Side-chain changes in a minibinder against ThiD

The starting design is an 85-residue minibinder modelled against hydroxymethylpyrimidine phosphate kinase ThiD from Bacillales. Every structure and binding outcome described here is a computational prediction, not a measurement.

Target sequence: MSLKKVLTIAGSDTSGGAGIQADLKTFQELGVYGMTALTTVVTMDPKNHWHHEVFPQPVELVEKQLETILSVGIDAMKTGMLGTVEIIELSARKIDEHKLDRVVIDCNGM

Starting design: MKRKKRIYLLKDFFDEEEWEAFREFEKIISKKSFDLYGYINSVITSAAAVAMLGTPEEGEENMKKFKKELKELIEEIKKFLKENS

Folding the sequences together gives this model.
Amino acid sequence: MSLKKVLTIAGSDTSGGAGIQADLKTFQELGVYGMTALTTVVTMDPKNHWHHEVFPQPVELVEKQLETILSVGIDAMKTGMLGTVEIIELSARKIDEHKLDRVVIDCNGM
Amino acid sequence: MKRKKRIYLLKDFFDEEEWEAFREFEKIISKKSFDLYGYINSVITSAAAVAMLGTPEEGEENMKKFKKELKELIEEIKKFLKENS
Repeated sequence: MSLKKVLTIAGSDTSGGAGIQADLKTFQELGVYGMTALTTVVTMDPKNHWHHEVFPQPVELVEKQLETILSVGIDAMKTGMLGTVEIIELSARKIDEHKLDRVVIDCNGM
Repeated sequence: MKRKKRIYLLKDFFDEEEWEAFREFEKIISKKSFDLYGYINSVITSAAAVAMLGTPEEGEENMKKFKKELKELIEEIKKFLKENS
């Protein structure tokens, strides 16, 4: 059996509890090869009630990540936090251009 | 048989009653632990993506198993909501 490749387009949860961190842990547990396109970095301020702050990546950097991953090929994908309108539009364009057809969109999560 | 949908939203995996229960549960846990909220969403959406892998027949079978597990989770959520109402 060939190893299946699954993409997550999501943010980095610095605490390790969500985002690409949780996605990769889940992919690893389910025996698939996980790949990440990082959209944002999320930090939590322990001195301010665990306040979350979101730092989007430049859309060009997200595009370079997607170009790397899609050149290898993927079998399925999911999204988490996309961050900005430009990253949302880029993600939609790549899904369309590469005719990706096993896609889960997370409207609520990271 | 081929799937009619190529792109799923998280809510597409629940019937209306299940989605309402899940949404109410997430409202509660997001106030208590945002990390747990994010974790649950990540696990469910990642597991759903994995369930679509393989041949159309394998993907359909795996999706049925995923949905069965999701229904079991919803039953536990309903118990939690009842005990905390």

The binder lays a short strand alongside target V103 to I105, joined to them by backbone hydrogen bonds. Its second helix runs across the neighbouring surface, where binder S46 hydrogen-bonds to target D23 and binder V50 rests against target F27, L30 and V32. Each candidate changes the working design, the best so far, and is compared with it.

Q: Binder F22, in the first helix, has no stable contact with the target. What does F22Y do?

A: The candidate is predicted to bind better and becomes the working design. Y22 makes no stable contact either. Elsewhere, binder N41 gains a hydrogen bond to target D106 as binder T45 moves off it, so any benefit of the added hydroxyl is probably indirect.

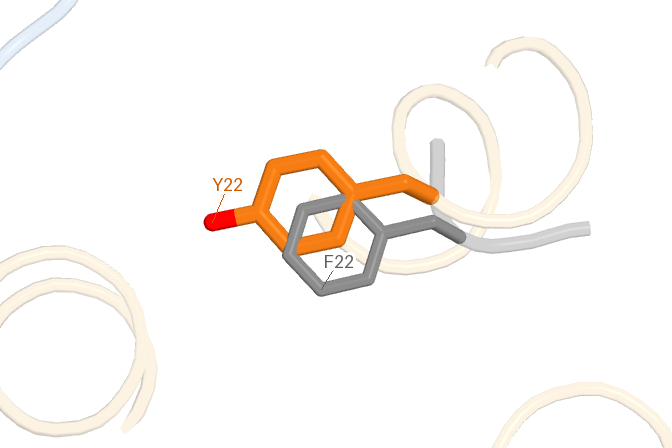
F22Y, with no target residue near enough to draw; close-ups show old side chains in gray, new ones in orange and target residues in blue. The close-ups each come from a single predicted structure, whose polar contacts are dashed; the discussion ignores those that don't recur across predictions.

Q: Binder L9, in the strand, lies against target I105, and S42, in the second helix, against target A22. How do L9S and S42I fare together?

A: The pair is predicted to bind much more weakly and is dropped. S9 only grazes target I105 and C107, while I42 presses on target A18, A22 and D23. Losing hydrophobic support in the strand could be costly, as could placing a nonpolar group beside an aspartate; the two effects cannot be separated.

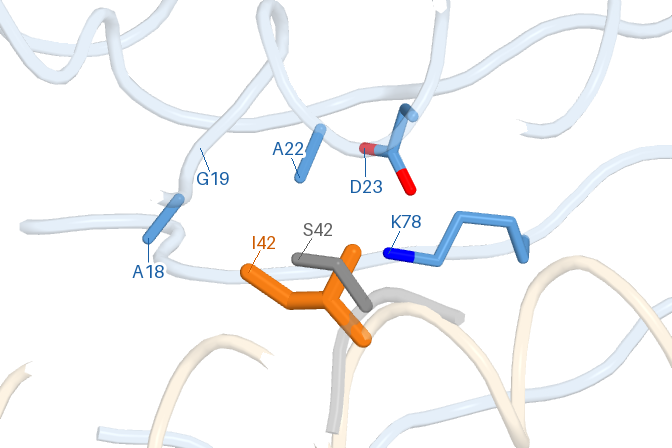
S42I with target A18, G19, A22, D23 and K78.

Q: Binder A47, in the second helix, brushes target T26 and L30. L53, in the following loop, nestles against target K4, V6, D75 and A76. What comes of A47L with L53F?

A: This candidate underperforms in silico and is set aside. L47 now rests on target T26 and L30, and F53 adds target V32 to the leucine's contacts. More contact has not helped, perhaps because one or both larger side chains disturb the seating of the helix.

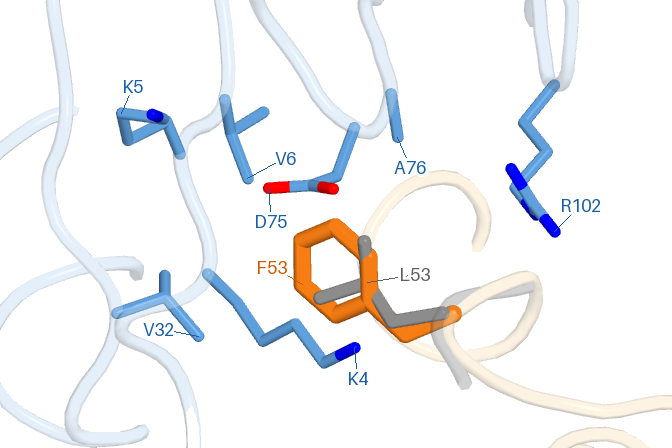
L53F with target K4, V6, V32, D75 and A76 among the residues drawn.

Q: Binder G38, in the second helix, makes only glancing contact with target A18 and M110. What about G38Q?

A: Tighter binding is predicted, and Q38 joins the working design. The glutamine lies against target G109 and M110 and hydrogen-bonds to the M110 backbone. It plausibly bridges a gap that glycine left open, and replacing glycine also tends to steady a helix.

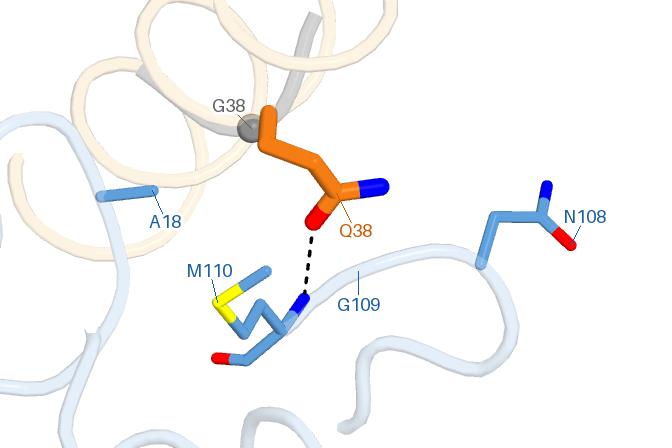
G38Q with target A18, N108, G109 and M110.

Q: Binder D35, in the second helix, hydrogen-bonds to target W50 and H52. What is the effect of D35T?

A: Predicted binding is essentially unchanged, so D35 stays. The threonine holds no lasting target contact, which suggests that the aspartate's hydrogen bonds bring little net gain, as is common when water can replace a polar partner.

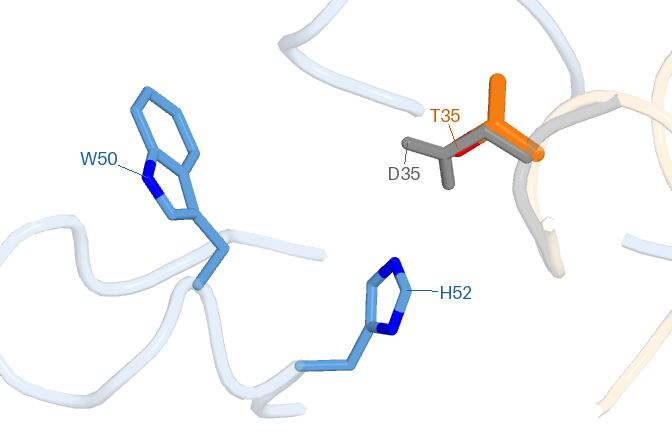
D35T with target W50 and H52.

Q: Binder R6, just before the strand, lies along target K99 and D101, hydrogen-bonds to the backbone of target I95 and L100, and pairs its own backbone with target R102 and V103. Y39, in the second helix, rests on target G17. How does R6L with Y39L compare?

A: It is predicted to bind far worse and is not kept. L6 pairs with the backbone of target D101 and V103 and leans on R102, but loses the bonds to I95 and L100. L39 scarcely reaches target G17 and A22. Leucine cannot donate hydrogen bonds as the arginine side chain does, a plausible cause, though the lost tyrosine may matter too.

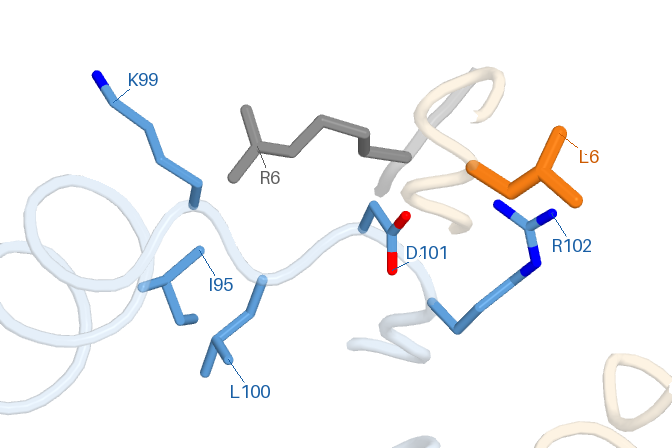
R6L with target I95, K99, L100, D101 and R102.

Q: Binder Y37, in the second helix, is in light contact with target N108. What happens with Y37F?

A: The change is predicted to weaken binding, and tyrosine stays. F37 has no stable target contact. Only a hydroxyl has gone, so that group probably helps beside the polar N108, although the faint original contact does not fully explain the loss.

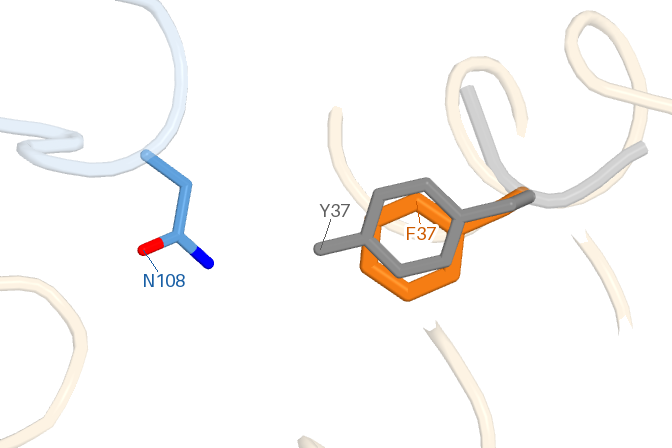
Y37F with target N108.

Q: Binder D15, in a loop, has no lasting target contact, and S42 now just skims target A18, G19, A22 and D23. What do D15E and S42D do together?

A: They outperform the working design in silico, and both are carried forward. E15 stays clear of the target. D42 forms a salt bridge with target K78 and a hydrogen bond to the backbone of target G19, while binder Y37 gains a hydrogen bond to target N108. The lysine and backbone may offset repulsion from nearby target D23 and D106. D42 is the likelier contributor, but neither change is tested alone.

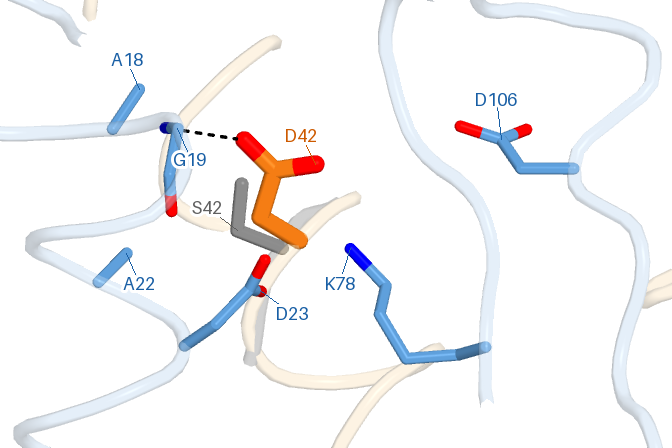
S42D with target A18, G19, A22, D23, K78 and D106.

Q: Binder R23, in the first helix, does not consistently reach the target. How does R23M fare?

A: It performs about the same in silico and is not adopted. M23 merely brushes target N108, probably too lightly to matter.

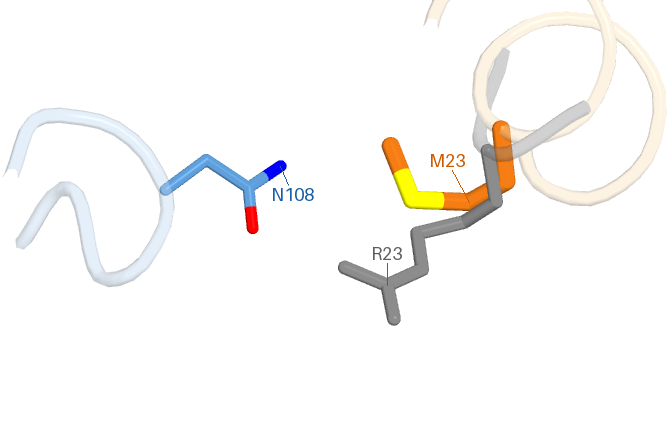
R23M with target N108.

Q: Binder Y8, in the strand, makes backbone hydrogen bonds with target V103 and I105. What follows from Y8R?

A: The candidate is predicted to bind more weakly, so Y8 remains. R8 keeps the same backbone bonds, which therefore do not explain the result. Binder R3 loses its salt bridge to target D101, and tyrosine may also support the strand better than a flexible, charged arginine.

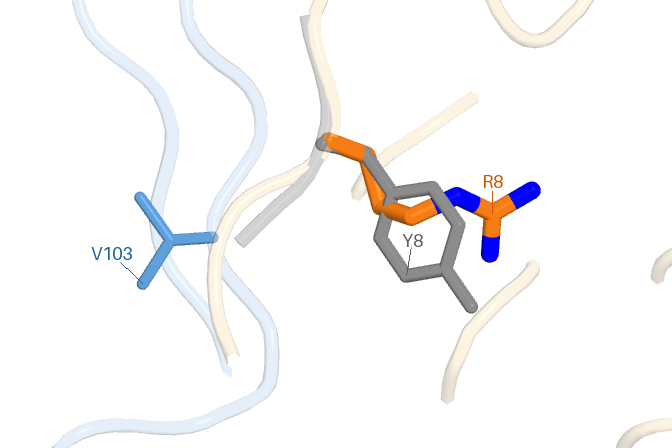
Y8R with target V103.

Q: Binder R3, in the opening loop, forms a salt bridge with target D101, close to the like charge of target R102. R6 lies on target K99 and D101 and bonds to the target backbone at L100, R102 and V103. What about R3I with R6W?

A: Much weaker binding is predicted, and both arginines stay. I3 has no stable target contact, and W6 retains only contact with target D101 and the backbone bond to V103. This charged target loop seems to suit long polar side chains. Both candidates that replace R6 do badly, though each carries a second change.

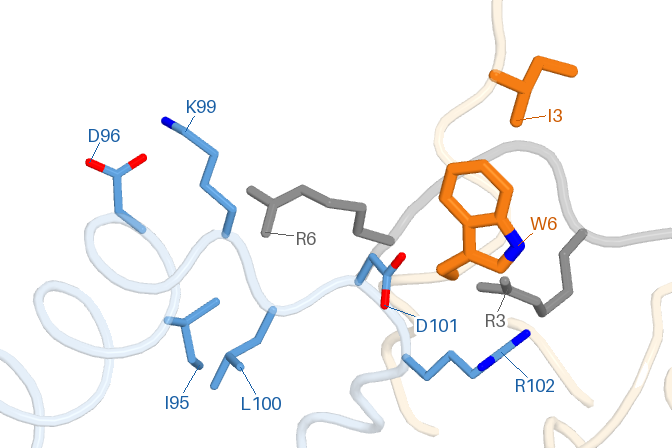
R6W and R3I with target I95, D96, K99, L100, D101 and R102.

Q: Binder D35 still hydrogen-bonds to target W50 and H52. What does D35Q do?

A: Predicted binding holds level, and the working design is left as it is. Q35 bonds to target S15 instead. With aspartate, threonine and glutamine all performing alike, this position appears tolerant of polar side chains.

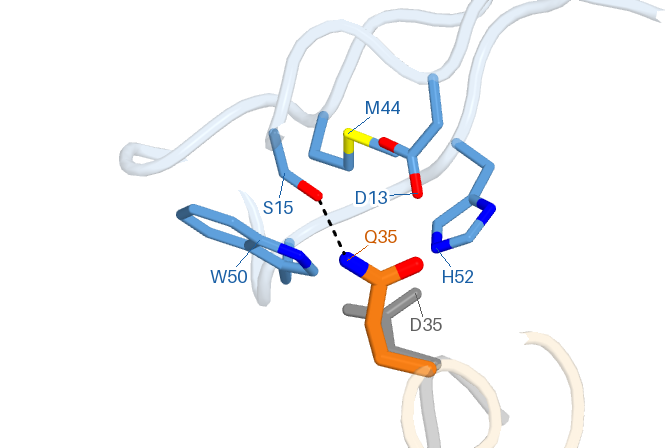
D35Q with target D13, S15, M44, W50 and H52.

Q: Binder I7, in the strand, sits against target I95 and V103. L10, just past the strand, shares a backbone hydrogen bond with target I105. How does I7K with L10H compare?

A: The pair underperforms by a wide margin in silico and is dropped. K7 touches the same residues as the isoleucine, and H10 keeps the backbone bond while adding contact with target D106 and C107. Binder R6 loses its hold on target K99 and L100. A charge against hydrophobic side chains is a likely penalty, but the histidine may share the blame.

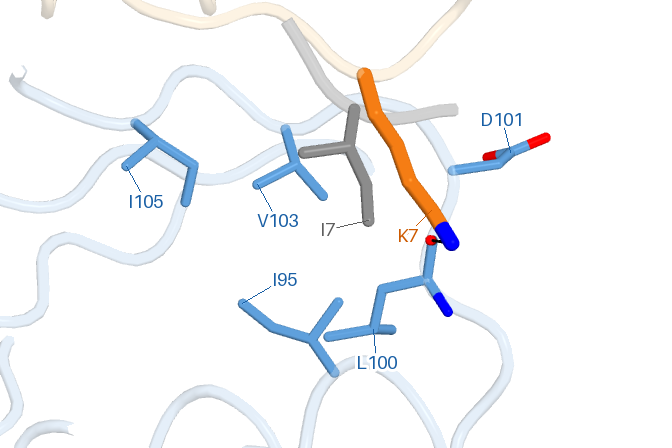
I7K with target I95, L100, D101, V103 and I105.

Q: With binder I7 resting on target I95 and V103, what is the effect of I7V?

A: No real difference in binding is predicted, and I7 is retained. V7 trades contact with target I95 for I105 and keeps V103. Both residues are hydrophobic and branched in a way that suits strands, which may make them interchangeable here.

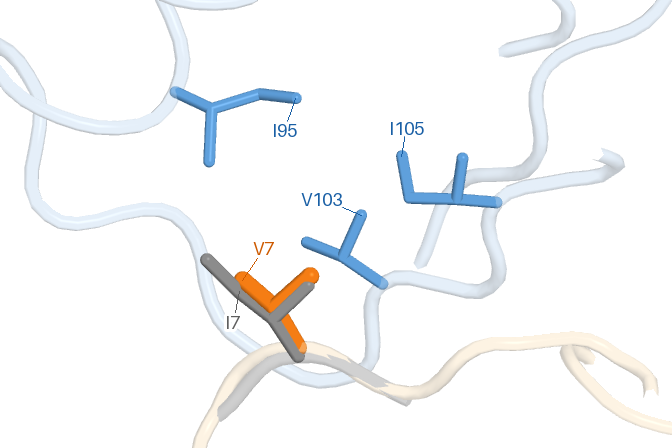
I7V with target I95, V103 and I105.

Q: Binder N41, in the second helix, hydrogen-bonds to target D106. What comes of N41D?

A: The candidate is predicted to bind about as well and is not taken up. D41 replaces the bond with a like charge near target D106. Meanwhile binder T45 gains a hydrogen bond to D106 and binder L10 settles against it, which may compensate.

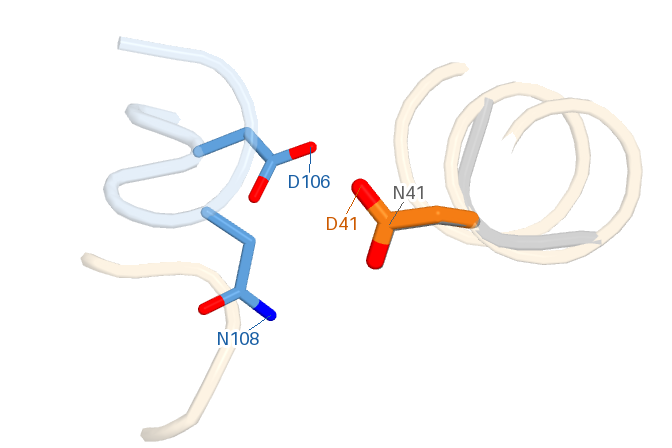
N41D with target D106 and N108.

Q: Binder I7 touches target I95 and V103, while R23 has no stable contact. How do I7V and R23M behave in combination?

A: They match the working design in silico, so neither is kept. V7 again lies on target V103 and I105, and M23 grazes target N108. Each change is neutral alone, and combining them reveals no hidden benefit.

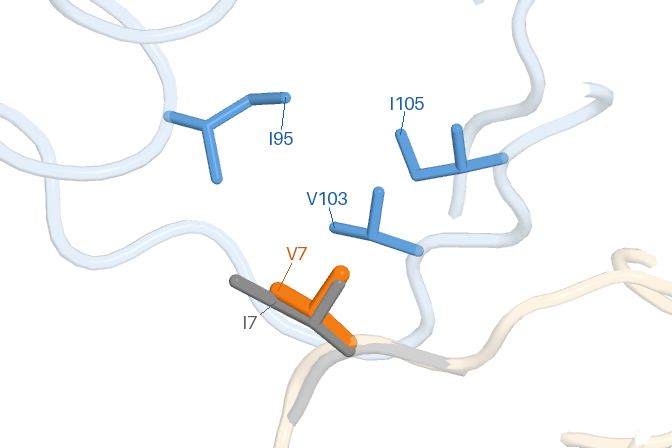
I7V with target I95, V103 and I105.

Q: Binder A47 is at the edge of contact with target T26 and L30. What happens with A47S?

A: Predicted binding stays about the same, and alanine remains. S47 touches those residues just as lightly, probably because it is similar in size and finds no partner for its hydroxyl.

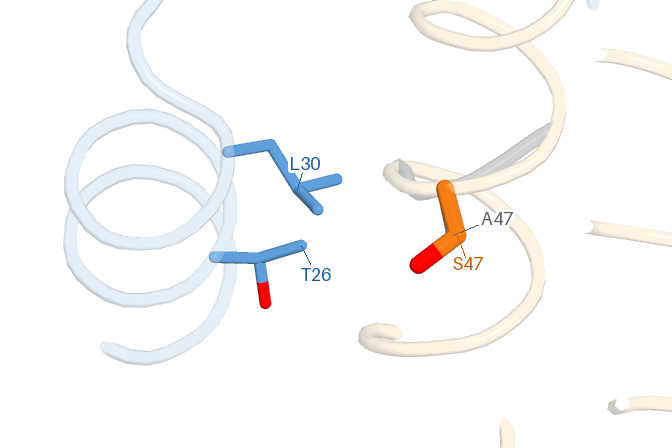
A47S with target T26 and L30.

Q: Binder E24, in the first helix, has no lasting target contact, and T45, in the second, lies against target K78 and V104. What do E24R and T45S do?

A: The pair comes out even in silico and is not carried forward. R24 stays clear of the target. S45 leaves target V104, hydrogen-bonds to target K78 and D106, and rests against D106, while binder Y37 loses its bond to target N108. The gains and losses may roughly cancel.

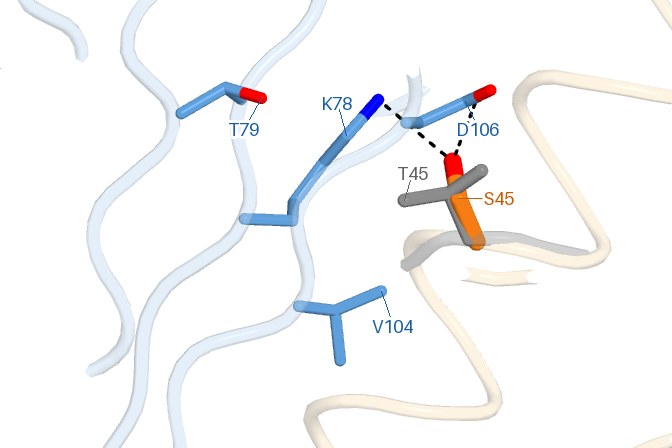
T45S with target K78, T79, V104 and D106.

The best design overall carries D15E, F22Y, G38Q and S42D. It is predicted to bind far better than the starting design, with a confidently modelled interface.

Final design: MKRKKRIYLLKDFFEEEEWEAYREFEKIISKKSFDLYQYINDVITSAAAVAMLGTPEEGEENMKKFKKELKELIEEIKKFLKENS

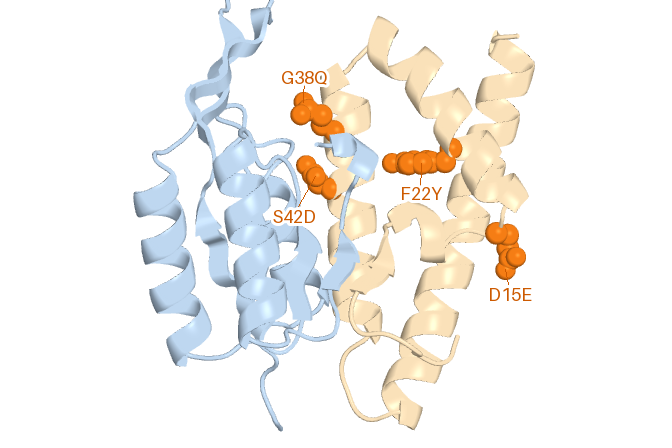
The final complex, with the target in pale blue, the binder in pale orange and the side chains that differ from the start as orange spheres.

The predictions favor a binder strand paired with target V103 to I105, with isoleucine or valine at binder position 7 and tyrosine over arginine at 8. They also support keeping L9, L10 and the arginines at 3 and 6 that engage the target loop around D101, although that evidence comes from paired changes.

Along the binder's second helix, the predictions favor polar groups that reach the target: tyrosine at 37 beside target N108, glutamine over glycine at 38, and probably aspartate at 42 facing target K78 and G19. The contacts of Q38 do not persist in the final model, so its role may be partly structural. Binder S46, V50, M52 and L53 complete the modelled interface, and tyrosine is preferred at 22 for reasons the contacts leave unclear.

Binder positions 23, 35 and 41 tolerate the changes tried, as does 47 with a small side chain. The predictions argue against making the strand's hydrophobic residues polar, replacing the arginines at 3 and 6 with hydrophobic residues, or enlarging 47 and 53 together merely to add contact.